# Side-chain replacements in a minibinder against a phage helix-turn-helix protein

A lone tyrosine stood out among the aliphatic and acidic side chains on the helical binding surface of the target, a helix-turn-helix DNA binding domain protein from unclassified Caudoviricetes. All structures and binding outcomes described here were predicted computationally, not measured.

Target sequence: MPWETIPGLTGTANALYTENQSLLEWMEENVDIASDEEIQQVIDMLIRVGKKIDALDNSGLRLSLK

Starting minibinder, 87 residues: SEELRELILFMRVDQLPQIVRLLKRLRRRGKDKDDPDFRQLKNRLEKVAVRVDELADENPDSDIRKSAKKKVRDVYEFLRELDADDN

Here is the predicted structure of the unmutated complex.
Amino acid sequence: MPWETIPGLTGTANALYTENQSLLEWMEENVDIASDEEIQQVIDMLIRVGKKIDALDNSGLRLSLK
Amino acid sequence: SEELRELILFMRVDQLPQIVRLLKRLRRRGKDKDDPDFRQLKNRLEKVAVRVDELADENPDSDIRKSAKKKVRDVYEFLRELDADDN
């Protein structure tokens, strides 16, 4: 919620946060009953989303230095 | 920008306890350092904690900085506990 109220934020940052939270929420609800394959697939998705957040972070650093 | 950096800080700070909880739940499911998925998440947690520490140092708000640093410290304590169990 705090970052949803910051004016001027792009849809990219919001989409990445939302996807990350959806995957973590799925894990909270399912990790005790899901198959190892389902858990692996969701963890792979979490890692991919995390790499996109890293790229956004790196892009923001470069822009702010200019 | 400063706005983007603060958003990234908040996003990453939120991730820390969530990843810790997930790792604890995976341990209860029988996973450990030999599991590739467990290892990927542990590495992710470490990377996120380092980045939060860096972003916190750049934030001018002392309350935000102190809160983020406490969460980083809690993560490092958890990681030390994980490494001790593995040895």
């Amino acid at each position: 919620m705090p970052w949803e109220t910051i004016p001027g934020l792009t849809g990219t940052a919001n989409a990445l946060y939302t996807e990350n939270q959806s995957l973590l929420e799925w894990m909270e609800e399912n990790v005790d009953i899901a198959s190892d394959e389902e858990i692996q697939q969701v963890i792979d998705m979490l890692i991919r989303v995390g790499k996109k957040i890293d790229a956004l972070d790196n892009s923001g650093l470069r822009l702010s230095l200019k | 920008s400063e706005e983007l950096r603060e958003l990234i800080l908040f996003m990453r700070v939120d991730q820390l306890p969530q990843i810790v909880r997930l790792l604890k739940r995976l341990r209860r499911r029988g996973k450990d350092k030999d599991d590739p998925d467990f290892r990927q998440l542990k590495n992710r947690l470490e990377k996120v904690a380092v980045r939060v520490d860096e972003l916190a140092d750049e934030n001018p708000d002392s309350d935000i900085r102190k809160s983020a640093k406490k969460k980083v410290r809690d993560v490092y304590e958890f990681l030390r506990e994980l490494d001790a169990d593995d040895n």

In the starting design, binder helix 1 supplied most of the interface, with support from helix 2. Each mutant was made from, and compared with, the best design so far, termed the baseline.

## Helix 1 and the surface around target Y17

With L4->V, R29->S and L55->I, the predicted association with the target seemed to hold. Binder V4 kept target L56 and exchanged G60 for L9, T10 and A13. Serine at position 29 gave up the arginine's salt bridge to target D36 and its hydrogen bonds to the target backbone, while binder I55 made no stable contact. The pose shifted, and new contacts by binder L7 and M11 may have offset the losses. The replacements were not kept.

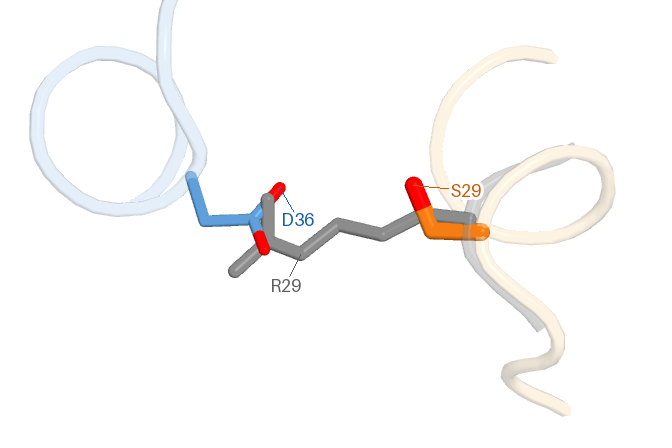
R29->S beside target D36, with the old binder laid onto the new pose, the old side chain in gray, the new one in orange and the target residue in blue. Only one of the repeated predictions is pictured each time, with dashes for its possible hydrogen bonds; some don't hold up in repeat predictions, and the text doesn't count them.

Judged against the baseline, the M11->Q mutant's modelled hold on the target was neither firmer nor looser. The methionine had rested against target Y17 and I53, whereas the glutamine, in a shifted pose, lay against target W3 and Y17. A polar side chain of similar length was thus tolerated, but the baseline kept M11.

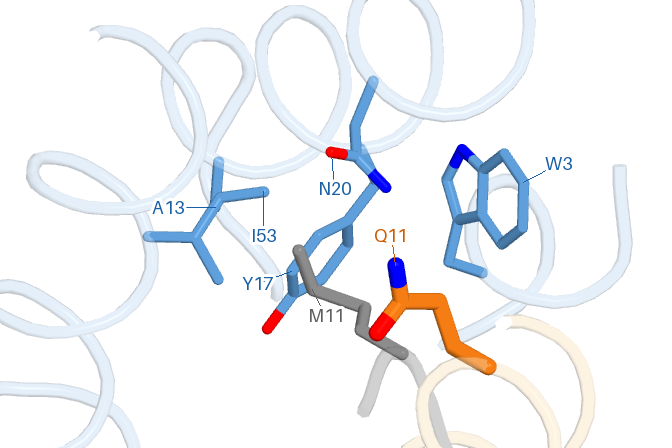
M11->Q with target W3, A13, Y17, N20 and I53.

Engineered into the baseline, D14->M tightened predicted binding. The aspartate had hydrogen-bonded to target Y17, while the methionine only grazed target Q21 and L24. The binder resettled, bringing its L7 and F10 against target Y17 and its M11 against target L16, although its R25 lost contacts with target E28 and V31. The benefit probably came more from this rearrangement than from the methionine's own packing. This mutant became the baseline.

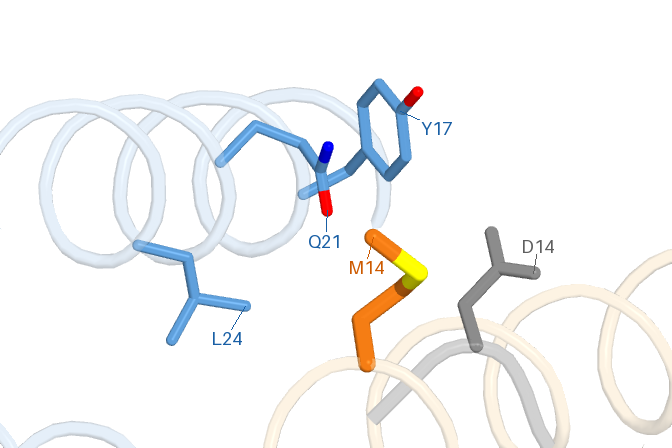
D14->M with target Y17, Q21 and L24.

The mutant combining E3->A, L4->M and M14->D was predicted to be a worse binder than the baseline. Binder A3 gained a contact with target I6, and position 4 moved from target L56 to L9. The restored aspartate again hydrogen-bonded to target Y17, and binder L7 and F10 left that ring as the pose shifted. This suggested a reversal of the preceding gain, although the three effects could not be separated. The mutant was discarded.

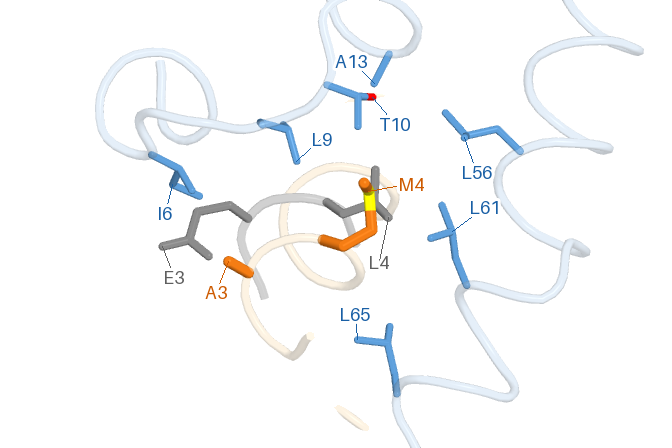
L4->M and E3->A with target residues including I6, L9 and L56.

In silico, the R12->Y mutant's affinity improved over the baseline. The arginine had lain against target I53 and formed salt bridges with target D54 and D57. The tyrosine kept all three partners, hydrogen-bonding to both acids and also packing against D57, while binder M14 settled onto target Y17, N20 and Q21. Closer packing with the polar contacts preserved may explain the gain. Y12 was carried forward.

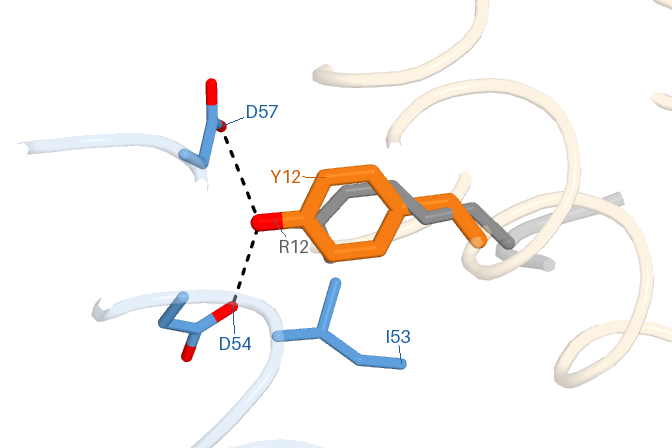
R12->Y with target I53, D54 and D57.

With M14->D, D32->N and P60->D, the computed association appeared unchanged. Neither binder loop position, 32 or 60, engaged the target before or after. Position 14 traded its packing for a hydrogen bond to target Y17, and in the shifted pose binder R21 gained a salt bridge to target E28. The value of methionine at position 14 therefore seemed to depend on the rest of the sequence. The baseline was retained.

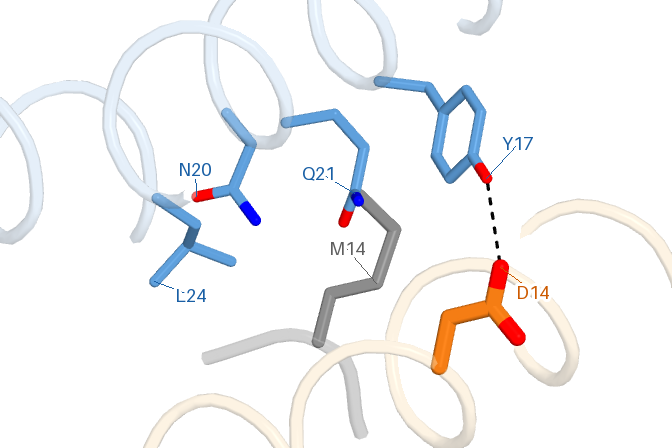
M14->D with target Y17, N20, Q21 and L24.

## Helix 3 and the amino-terminal edge

The I64->V mutant's predicted hold on the target matched that of the baseline. Neither side chain at this position in binder helix 3 made a lasting target contact, so removing one carbon presumably left the interface undisturbed. The replacement was not kept.

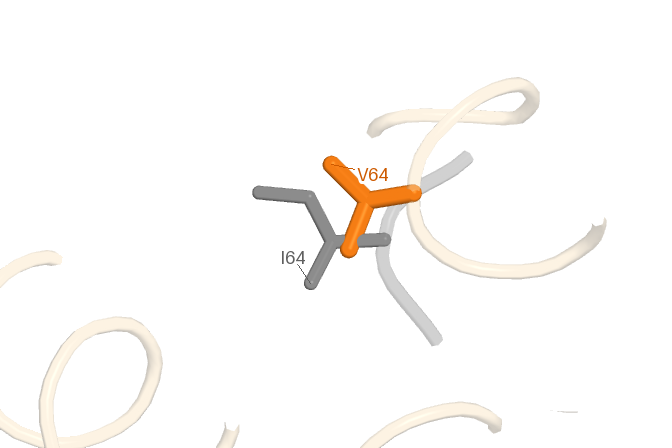
I64->V, with no target residue near enough to be drawn.

Introduced alone, L4->M preserved modelled binding. The leucine had only brushed target I6, L9 and G60, and the methionine was just as loosely placed near target W3 and L9. This edge of the interface appeared to discriminate little among aliphatic side chains, and L4 remained in the baseline.

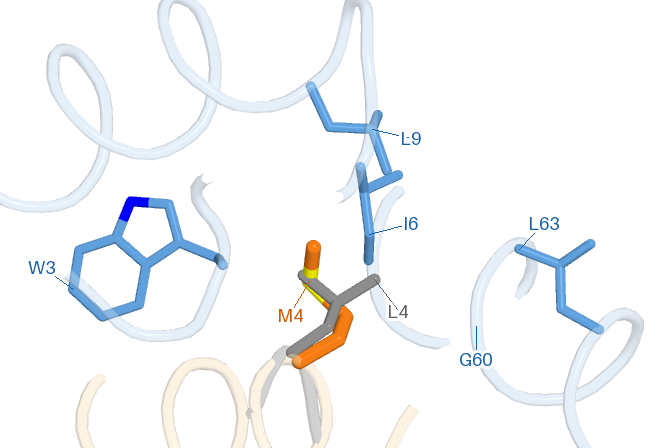
L4->M with target W3, I6, L9, G60 and L63.

## The patch around target M27 and its flanks

The Q18->M mutant was predicted to be as good a binder as the baseline. Both side chains lay against target L23, L24, M27 and L46, but only glutamine hydrogen-bonded to target N20. A better match to this nonpolar patch may have balanced the lost bond. The baseline did not change.

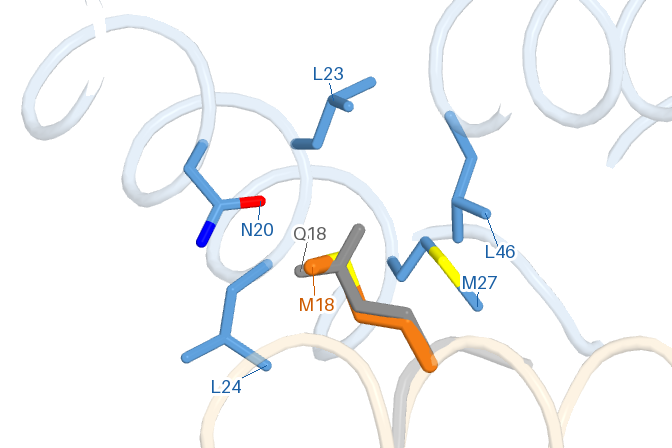
Q18->M with target N20, L23, L24, M27 and L46.

For the mutant carrying Q18->Y, L41->I and R44->N, computed affinity declined sharply. No reliable pose was obtained, so the new contacts were unknown. In the baseline, binder Q18 had occupied the patch around target M27, binder L41 had touched target I43, and binder R44 had reached target I47, G50 and D54. A bulky ring, a β-branched helix residue and the loss of a salt bridge were all plausible liabilities, but none was isolated. The mutant was discarded.

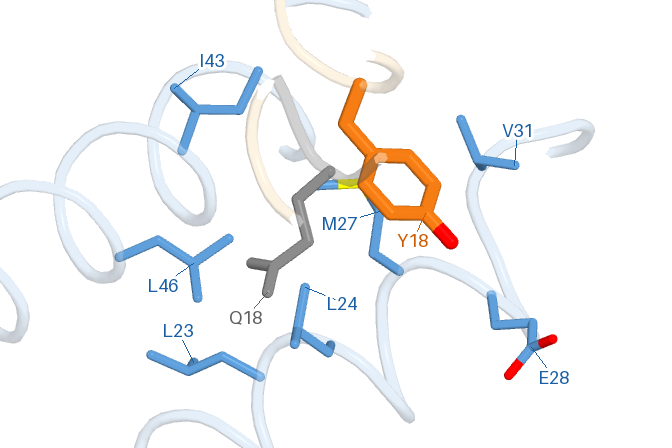
Q18->Y with target residues including L23, L24, M27 and L46.

Taken together, Y12->K, Q18->M and Q40->T were neutral for predicted binding. The lysine packed against target I53 and D57, as the tyrosine had, and formed salt bridges in place of hydrogen bonds to target D54 and D57. Binder M18 again occupied the nonpolar patch, and binder T40 kept the contact with target I47. In this combination, at least, position 12 did not seem to need a ring. The mutant was not adopted.

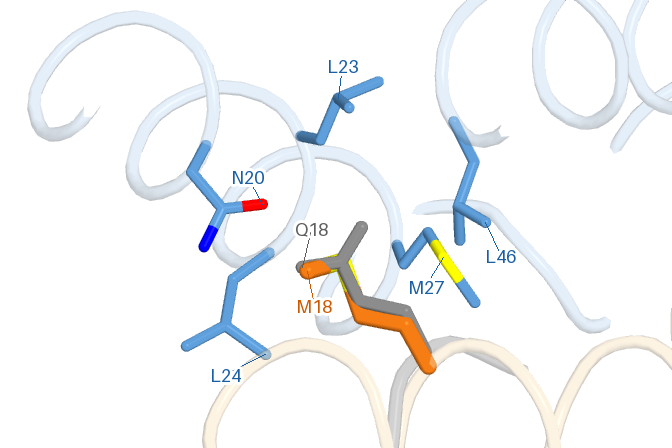
Q18->M in the triple mutant, with target N20, L23, L24, M27 and L46.

With R21->K, the modelled association seemed to hold. Both side chains lay against target M27 and V31 without a salt bridge, suggesting that their aliphatic stems mattered more here than their charge. Binder M14 lost its contact with target L24 at no evident cost. The baseline kept R21.

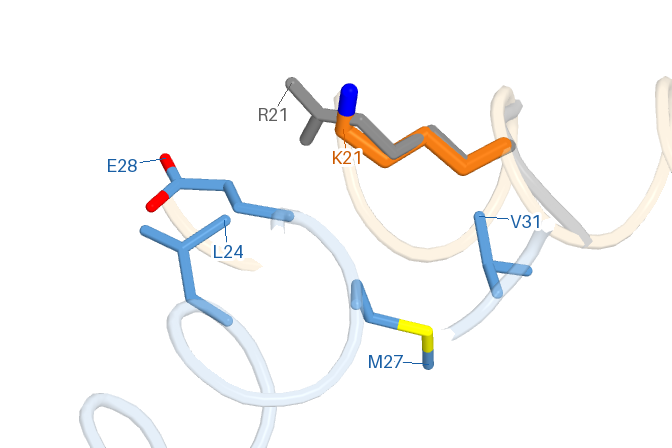
R21->K with target L24, M27, E28 and V31.

Judged against the baseline, the L7->T mutant's predicted hold was no firmer and no looser. The leucine had contacted target W3, A13 and Y17, whereas the shorter threonine scarcely reached Y17, and binder R5 lost its hydrogen bond to target S64. The contacts did not explain why these losses were tolerated. The replacement was not kept.

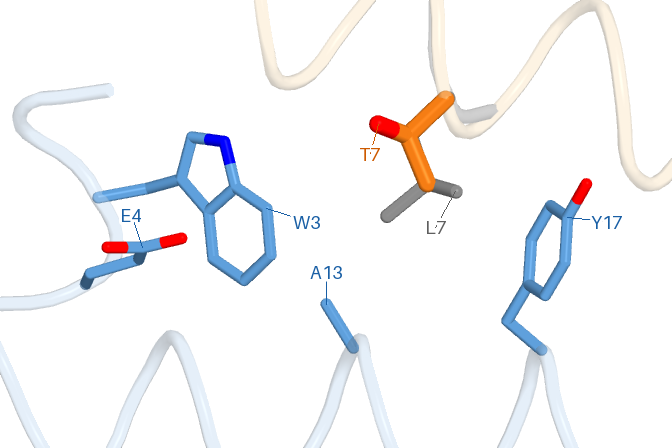
L7->T with target W3, E4, A13 and Y17.

## Helix 2 and the adjoining face of helix 1

Engineered together into the baseline, S1->L, R28->E and D37->Y loosened predicted binding. Binder position 1 stayed marginal, and charge reversal at position 28 removed a salt bridge to target D32. The new tyrosine spread across target Q40, I43 and D44, where the aspartate had met only I43. Meanwhile, binder M11 lost contacts with target L16 and N20, and binder M14 left target Y17. The losses along helix 1 may have outweighed the added packing, and the mutant was discarded.

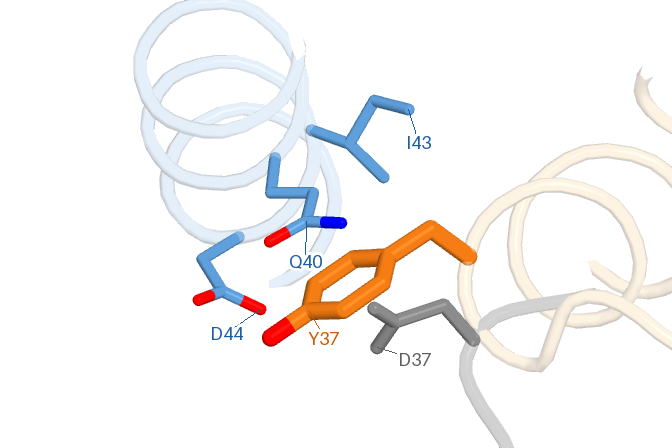
D37->Y with target Q40, I43 and D44.

The L41->N mutant was predicted to be a far worse binder than the baseline. The leucine had rested on target I43, whereas the asparagine hydrogen-bonded to target Q40. The pose shifted, separating binder I8 from target L56 and binder M11 from target L16. Nonpolar bulk at position 41 probably helped to seat both helices, a role that a short amide could not fill. L41 was retained.

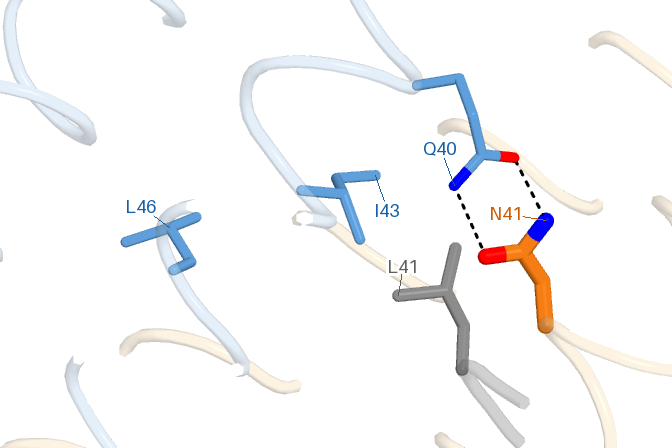
L41->N with target Q40, I43 and L46.

In silico, the affinity of the mutant combining M14->D, Q18->M and R21->M improved over the baseline. This time binder D14 hydrogen-bonded to target Q21, not Y17, and stayed against target L24. Binder M18 covered target L23, L24, M27 and L46, while binder M21 kept target M27 and V31 and added E28. Two methionines about a helical turn apart plausibly formed a continuous nonpolar surface over target M27. R21->M was never tested alone, however, so the gain belonged to the combination, which became the baseline.

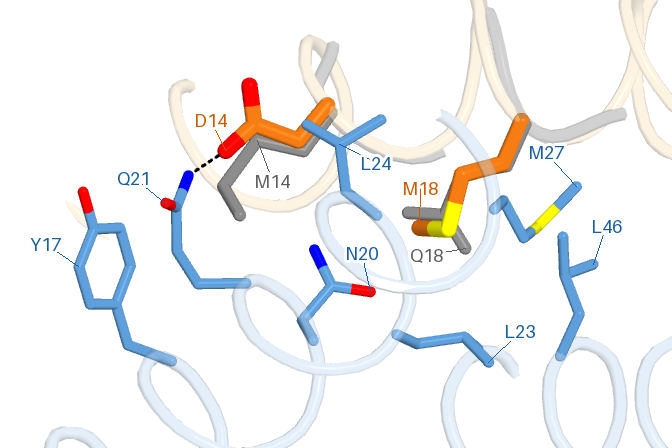
Q18->M and M14->D with target Y17, N20, Q21, L23, L24, M27 and L46.

Taken together, L7->R, M21->I and L41->M amounted to a loss for predicted binding. Binder R7 kept the leucine's contact with target Y17 but not with A13. Binder I21 had the same partners as the methionine, and binder M41 reached target I47 as well as I43. The contacts offered no clear cause, although binder Q15 lost its hydrogen bond to the backbone of target L46. The mutant was discarded.

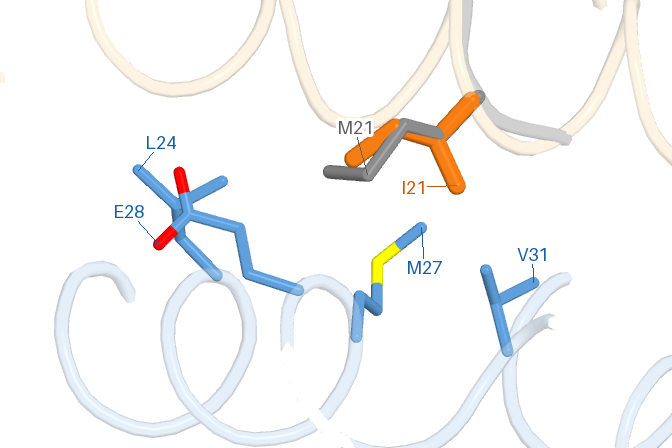
M21->I with target L24, M27, E28 and V31.

## The interface as a whole

The best design was the mutant that added M14->D, Q18->M and R21->M to the Y12 baseline, and its predicted binding was far better than that of the starting design. Because position 14 had returned to aspartate, the net replacements were R12->Y, Q18->M and R21->M.

Best design: SEELRELILFMYVDQLPMIVMLLKRLRRRGKDKDDPDFRQLKNRLEKVAVRVDELADENPDSDIRKSAKKKVRDVYEFLRELDADDN

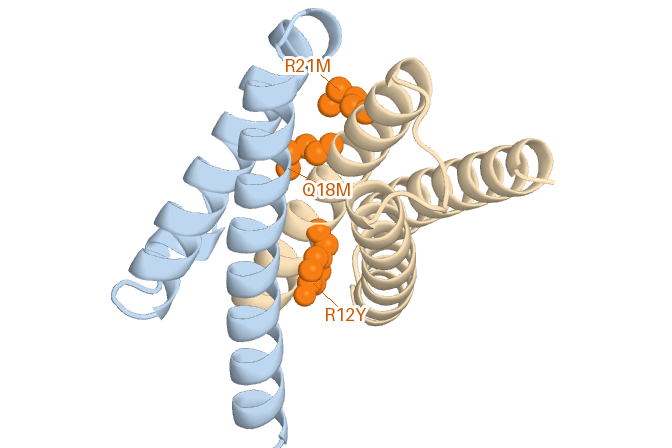
The whole final complex, with the target in pale blue, the binder in pale orange and the side chains that differ from the start as orange spheres.

The predictions favored a long nonpolar face on binder helix 1. At one end, binder L7, I8 and M11 together covered target A13, L16, Y17, I53 and L56, although positions 7 and 11 each tolerated a polar residue. Further along, binder M18, M21 and L22 surrounded target M27, with flexible, unbranched side chains at 18 and 21 favored in combination. Position 14 could be methionine or aspartate, depending on the surrounding sequence. On helix 2, the clearest preference was for leucine over asparagine at position 41, against target I43.

Around this face, the favored design met the target's acids with hydrogen-bond donors and positive charges. Binder position 12 was best served by a side chain that packed against target I53 and D57 while bonding to D54 and D57, as tyrosine did and, in one combination, lysine. Binder R25, R28 and R29 paired with target D32 or D36, and binder R44, K47 and R51 with target D54 or D57, though none of these six was tested alone. The predictions argued against a short polar residue at position 41 and, less certainly because other replacements came with them, against a bulky ring at 18, an acid at 28 or the loss of arginine at 44. Replacements at position 4, in the loops or in helix 3 brought no predicted gain.